Substitutions in a nanobody directed at a Veillonella cupin

A tyrosine projecting from a loop was the most distinctive residue of the site on the target, a cupin type-2 domain-containing protein from Veillonella seminalis. The binder was a nanobody of 126 residues. All structures were computed rather than measured, and every effect on binding should be read as a prediction.

Target sequence: MANNIQELTNKEVQTVAVDKQADVKDLNSISAFPVGEFNKDYAQYFSGKSWLAPLNNEEVGIHNVTFEPTSRNDWHVHHGAGQILVVVGGKGWYQEAGKPAQALATGDVVYIAPEIKHWHGATADSYFSHLAMTVHKEGVSVTWMEPVTDAEYKDLKWEHK

Starting nanobody: QVQLVESGGGLVQAGGSLRLSCAVSGRTDSIKAFGWFRQAPGKEREFVAGITWSGRSSYVADSAKGRFTISRDNAKNSVYLQMDSLKPEDTALYYCAASLKPPAYGFDPEAFYNYWGQGTQVTVSS

The predicted pose of the binder on its target:
């Protein structure tokens, strides 16, 4: 028992230590943009952890949004203006209601029109980072809807064309 | 280190107007956004309007759109809520709030705000 516990504990400690280093290194190496802080303010609308880095808050609001593997936001709609996503690291998903999910990779650009119900987030095996760009003007807002369930998520197959 | 004090509430007849003010003091150089919320008796607090520190981005909740206007005065360190065409349903305690971060996903989550005022009562008689 003690040998098995110590051996397992040593492997788990080394694995955790390597995972912590890999997690820090993975976050720092996901893209050229800052990861920012844990997304405390909007966490209620996300399944899993995400981070927000404000990059610009003048005429066009720009945030770098980073998702851990499997992390994703709830279904939601933008009002007043659309949103542009620019993928800057990792692999992710974008899906509009009623359409198949679209695989996203670094360099992809997605325009999300106002009033289109959608979600986005990381694949199960990758961190995912994208810029989110929204014009600053009167009447711009977001309506959050239901979570993307594990059942909906787990059957997605990543294929980037 | 940021204090918010609301004023301008009171009793008004339906169809009338009120202008709420939020005086902001303390370390105001760190504030990135403001919001107005309200809480009617027996109801949860709800978002009314929000505005960025710069004044360039703002939103008024659908229930008040076209009737309420949010604005800022940098010289007076104040945020205003102009309320026109008031209805009895607007009766509530109105709170000013401030955030230290620019909005990533709008102004409406309470978690977005770091500082809150004590509120000012608005009562609209029919």
């Amino acid at each position: 028992m003690a040998n098995n516990i110590q051996e397992l504990t040593n492997k788990e400690v080394q694995t955790v230590a390597v995972d912590k280093q890999a997690d820090v290194k993975d976050l720092n190496s996901i893209s050229a943009f800052p990861v920012g802080e844990f997304n405390k303010d909007y966490a209620q609308y996300f399944s899993g952890k995400s981070w927000l880095a404000p990059l610009n808050n003048e005429e066009v609001g720009i945030h770098n949004v980073t998702f851990e593997p499997t992390s994703r936001n709830d279904w939601h709609v933008h009002h007043g203006a659309g949103q542009i996503l620019v993928v800057v690291g990792g692999k992710g998903w974008y899906q509009e209601a009623g359409k198949p999910a679209q695989a996203l990779a670094t360099g992809d650009v997605v325009y999300i029109a106002p009033e289109i119900k959608h979600w986005h987030g990381a694949t199960a095996d990758s961190y995912f980072s994208h810029l989110a760009m929204t014009v600053h003007k009167e009447g711009v807002s977001v309506t959050w809807m239901e979570p993307v369930t594990d059942a909906e998520y787990k059957d997605l197959k990543w294929e980037h064309k | 280190q940021v204090q918010l004090v609301e004023s301008g509430g009171g009793l008004v007849q339906a169809g009338g107007s009120l202008r709420l003010s939020c005086a902001v003091s303390g370390r105001t150089d760190s504030i990135k956004a403001f919001g107005w919320f309200r809480q009617a008796p027996g109801k949860e607090r709800e978002f009314v309007a929000g505005i960025t520190w710069s004044g360039r981005s703002s939103y008024v909740a659908d229930s008040a759109k076209g009737r309420f206007t949010i604005s800022r005065d940098n010289a007076k360190n104040s945020v205003y809520l102009q309320m026109d065409s008031l209805k009895p349903e607007d009766t509530a305690l109105y709170y000013c709030a401030a955030s230290l971060k620019p909005p990533a996903y709008g102004f409406d989550p309470e978690a977005f705000y770091n500082y809150w005022g004590q509120g000012t009562q608005v009562t609209v008689s029919s």

Residues were numbered sequentially along each chain, without an antibody scheme. The binder's CDR3 initially wrapped around that tyrosine, target Y42, hydrogen bonding to it through the backbone of A104, Y105 and G106. CDR2 lay against target E58 and the stretch from H136 to S141. Each trial modified the incumbent, the best design up to that point.

Trial 1. The substitutions were S to R at position 58, G to K at position 106 and A to T at position 111. Their predicted affinity trailed the incumbent's by far. Binder S58 had formed a backbone hydrogen bond with target G139, G106 had bonded to target Y42, and A111 had rested on target D41. The variant could not be placed reliably. Crowding at the glycine was one possible cause, but no substitution was tested alone.

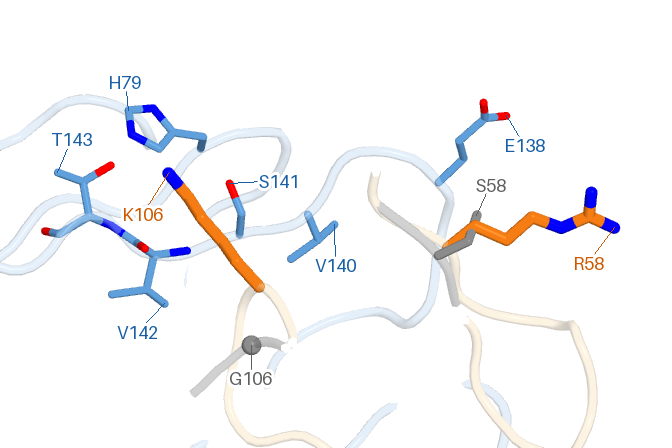
S to R at position 58 and G to K at position 106, superimposed near target E138 and V140 to T143, with old side chains gray, new ones orange and target residues blue. Here and below, any dashes link polar atoms that lie close in one sampled model; only those that persist from model to model count as bonds in the text.

Trial 2. With S to K at position 58, G to A at position 106 and F to V at position 112, the modelled grip was much looser. No dependable arrangement emerged. Binder positions 58 and 106 had again been altered together, and valine may have been too small to replace the F112 ring against target D41 and Y42.

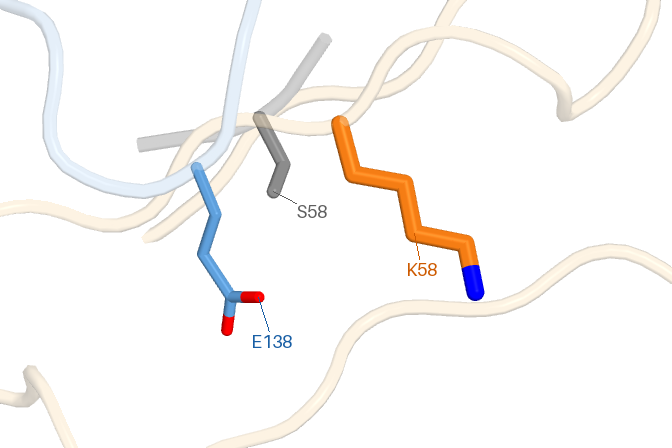
S to K at position 58, beside target E138.

Trial 3. In the variant carrying R to A at position 56 and S to Q at position 57, binding was predicted to be stronger, and it became the incumbent. Binder position 56 lost its salt bridge with target E58 but gained a backbone hydrogen bond with target K137. Q57 kept the serine's contact with target H136 and also reached V140, hydrogen bonding to its backbone. The longer amide may have outweighed the lost charge pair, although the two effects were not separated.

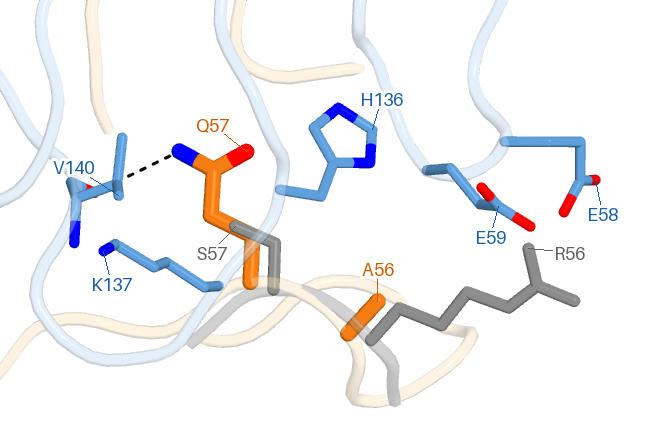
R to A at position 56 and S to Q at position 57, with target E58, H136, K137 and V140.

Trial 4. The computed affinity conferred by Q to F at position 57, Y to W at position 105 and F to W at position 112 fell far below the incumbent's. The complex was left uncertain. Phenylalanine could not supply the glutamine's side-chain hydrogen bond, and tryptophan may have overfilled the space that binder Y105 had occupied among target Y42, F46 and W144.

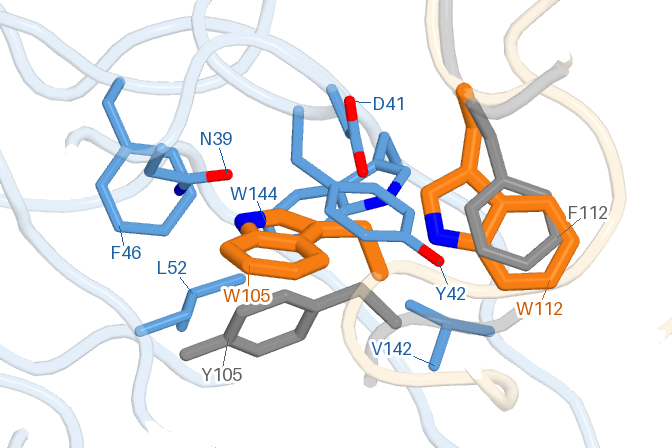
Y to W at position 105 and F to W at position 112, superimposed near target D41, Y42, F46 and W144.

Trial 5. After Y to A at position 105 and F to R at position 112, the predicted hold was far looser. The binder sat differently, with A105 only grazing target T134 to H136 and V140, and R112 finding no lasting partner. Removing both rings probably deprived CDR3 of the packing that had located it around target Y42.

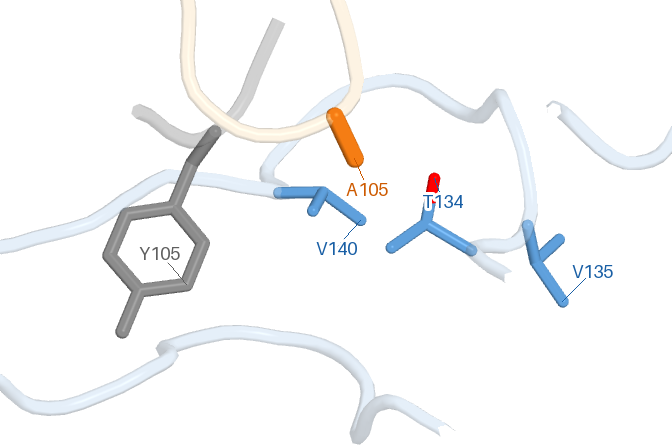
Y to A at position 105, with the designs superimposed near target T134, V135 and V140.

Trial 6. With F to H at position 107 alone, the modelled association was much weaker. Binder F107 had only brushed target V140 and S141, yet the variant had no credible placement. Such marginal contacts did not explain the loss; the hydrophobic ring may instead have supported the shape of CDR3.

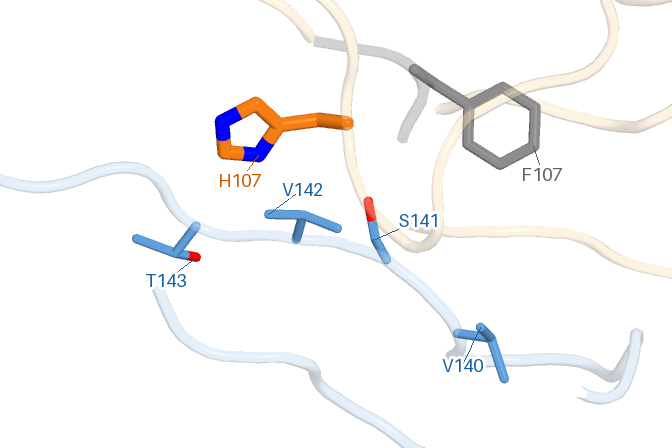
F to H at position 107, superimposed beside target V140 to T143.

Trial 7. The predicted affinity conferred by K to R at position 101 exceeded the incumbent's, and the substitution was retained. The lysine had formed salt bridges with target E37 and D41. The arginine kept only the D41 bridge, lay against that residue and remained near the like charge of target K40. Binder Q57 meanwhile moved its hydrogen bond from target V140 to H136. The flat guanidinium group may have paired better with the aspartate, although the contacts showed no clear advantage.

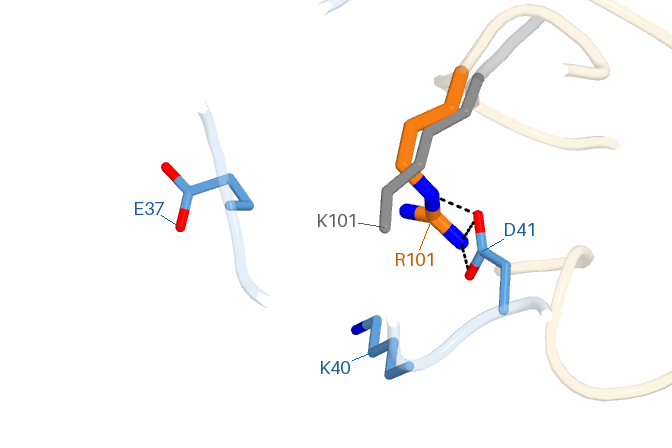
K to R at position 101, with target E37, K40 and D41.

Trial 8. The variant with Y to N at position 59, P to L at position 102 and Y to I at position 105 was expected to grip far more loosely. Binder Y59 had covered target G139 and S141, P102 had met target P54, N57 and H63, and Y105 had filled the aromatic cluster. No trustworthy complex resulted, and the loss could not be assigned among these changes.

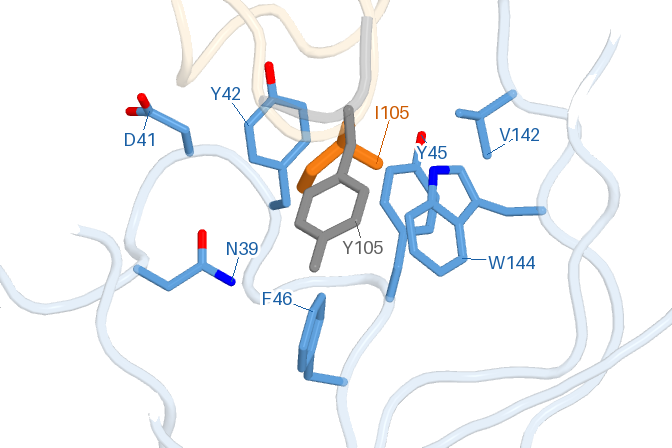
Y to I at position 105, superimposed among target Y42, Y45, F46 and W144.

Trial 9. With S to N at position 54 and P to W at position 102, the computed binding was stronger, and both were carried forward. The serine had made no persistent contact, whereas binder N54 hydrogen bonded to target E58 and the backbone of target N57. W102 lay against target P54 and N57, without the proline's contact with H63. Either the amide's reach or the broad indole surface could have produced the gain.

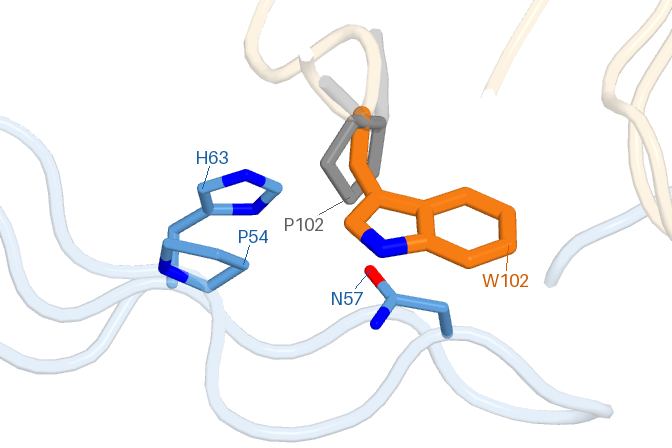
P to W at position 102, with target P54, N57 and H63.

Trial 10. Q to R at position 57 gave a predicted affinity far short of the incumbent's. The arginine still touched target H136 but lacked the glutamine's hydrogen bond to it. Binder A56 shifted from target E58 toward H136 and K137, and W102 left target P54. The position appeared to need a well-placed hydrogen bond more than a long side chain.

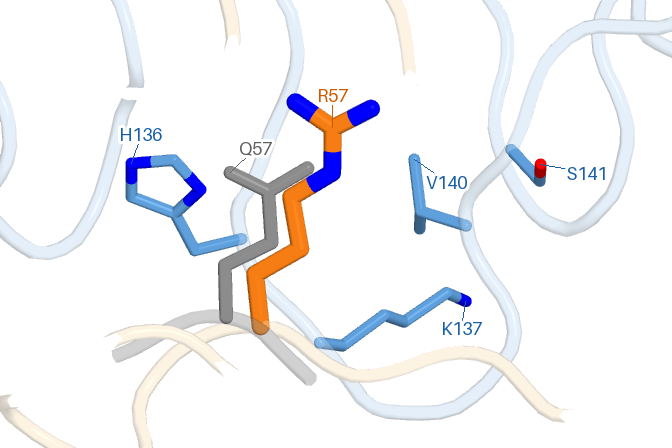
Q to R at position 57, with target H136, K137, V140 and S141.

Trial 11. With T to S at position 52, the modelled grip was neither appreciably tighter nor looser, and the incumbent stood. Neither side chain engaged the target consistently, so the missing methyl group probably mattered little. Contact with target L52 merely passed from binder A104 to Y105.

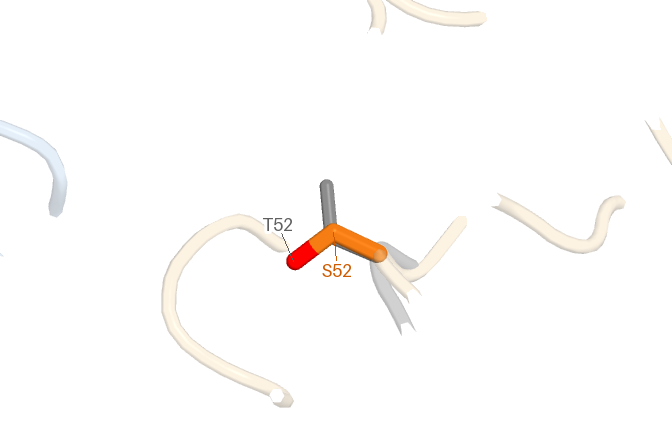
T to S at position 52, with no target residue near enough to draw.

Trial 12. In the variant with Q to S at position 57 and R to K at position 101, binding was predicted to be much weaker. Both were reversions to starting residues. Binder K101 preserved the packing and salt bridge with target D41, but S57 touched target H136 without hydrogen bonding, and W102 again left target P54. The resemblance to trial 10 suggested a role for the glutamine, although the lysine may also have contributed.

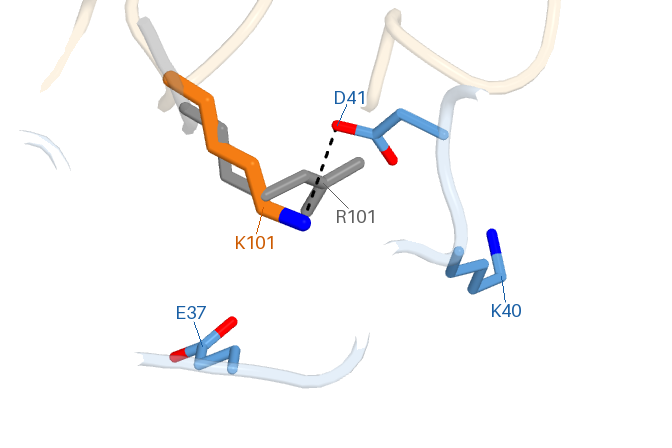
R to K at position 101, with target E37, K40 and D41.

Trial 13. The expected affinity conferred by T to S at position 52, A to R at position 56 and N to D at position 114 surpassed the incumbent's, and all were kept. Binder A56 had simply rested on target E58. The restored arginine formed a salt bridge with it, lay along target E59 and made a backbone hydrogen bond with target K137. Binder D114 turned a faint contact with target K40 into a salt bridge. Since S52 still lacked a stable contact and had been neutral alone, one or both charge pairs probably accounted for the gain.

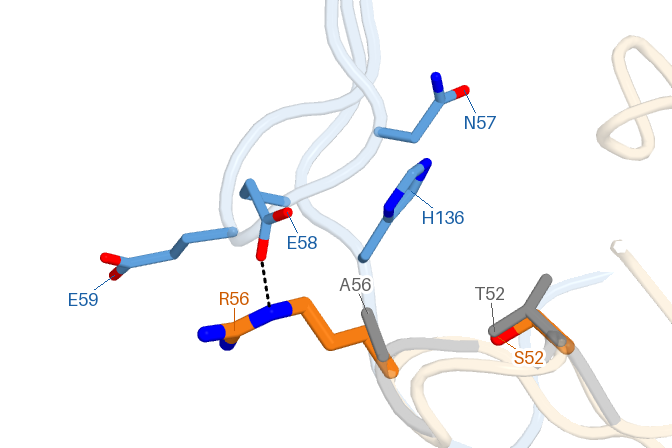
A to R at position 56 and T to S at position 52, with target N57, E58, E59 and H136.

Trial 14. Y to N at position 105 left the predicted grip far looser. The tyrosine had nestled against target Y42, F46 and W144, and without it no convincing complex was found. A small polar amide was presumably a poor substitute among these rings, consistent with the losses in every other variant altered here.

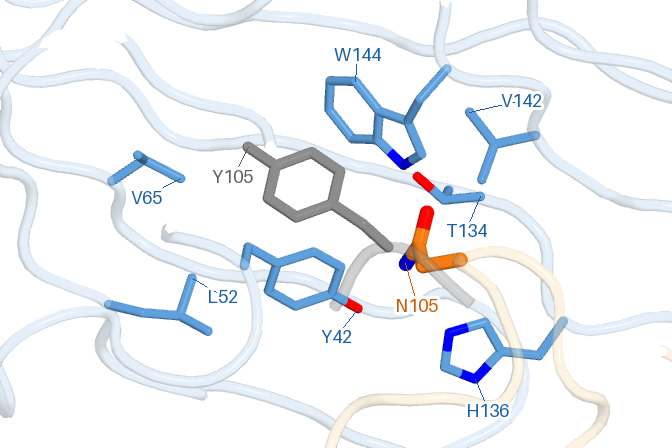
Y to N at position 105, near target Y42, L52, V142 and W144.

Trial 15. With N to T at position 54, S to T at position 58 and F to Y at position 112, the modelled association was weaker. Binder T58 kept the backbone bond with target G139, and Y112 still rested on target D41. T54, however, lost the asparagine's hydrogen bond to the backbone of target N57, making it the likeliest cause, though an unproven one.

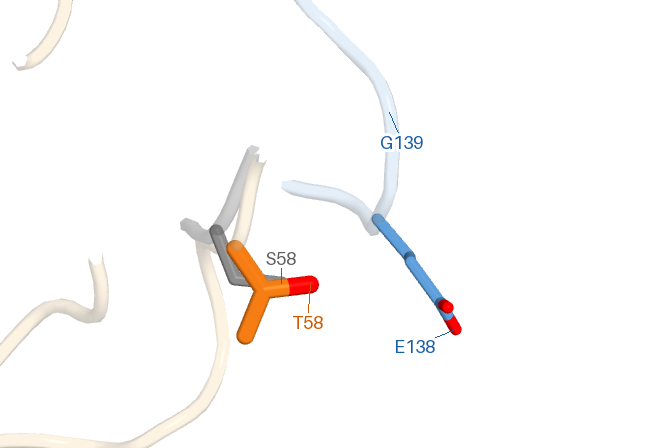
S to T at position 58, beside target E138 and G139.

Trial 16. The computed affinity conferred by F to K at position 112 trailed the incumbent's by a wide margin. The ring had lain against target D41, but the lysine, despite its complementary charge, held no regular contact. Binder Y105 also lost its hydrogen bond to target Y42 and its contact with F46. The phenylalanine had therefore probably helped to position the whole loop.

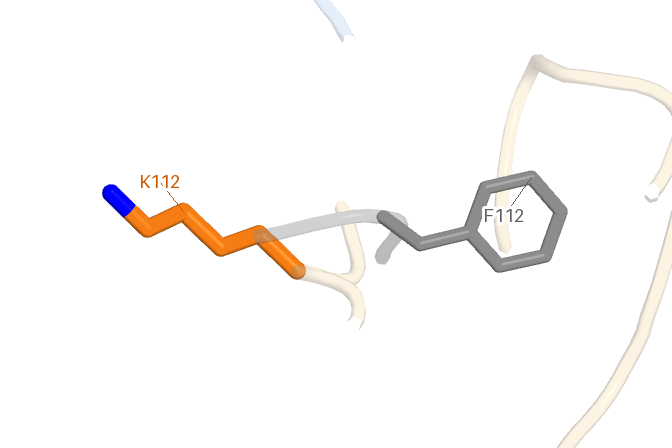
F to K at position 112, with the designs superimposed and no target residue near enough to draw.

The best design was that of trial 13, which had a confidently modelled interface and was predicted to bind far more strongly than the starting nanobody. It differed from the start by S52, N54, Q57, R101, W102 and D114.

Final nanobody: QVQLVESGGGLVQAGGSLRLSCAVSGRTDSIKAFGWFRQAPGKEREFVAGISWNGRQSYVADSAKGRFTISRDNAKNSVYLQMDSLKPEDTALYYCAASLRWPAYGFDPEAFYDYWGQGTQVTVSS

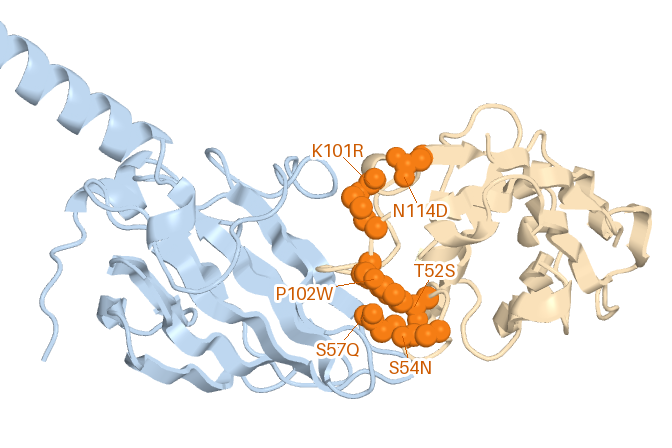
The final complex, with the target pale blue, the binder pale orange and side chains that differ from the start as orange spheres.

For this target, the predictions favored a CDR3 whose backbone at positions 104 to 106 bonded to target Y42, with binder Y105 set among target Y42, F46 and W144 and phenylalanines at 107 and 112. Around that core they favored binder R101 against target D41, and Q57 hydrogen bonded to target H136. Binder N54 and W102 near target N57, R56 opposite target E58 and D114 opposite target K40 were also favored, though only on evidence from combined substitutions. The predictions argued against polar or charged replacements for the CDR3 rings and against arginine at binder position 57. Less certainly, they discouraged enlarging binder G106 or placing a long basic side chain at binder position 58.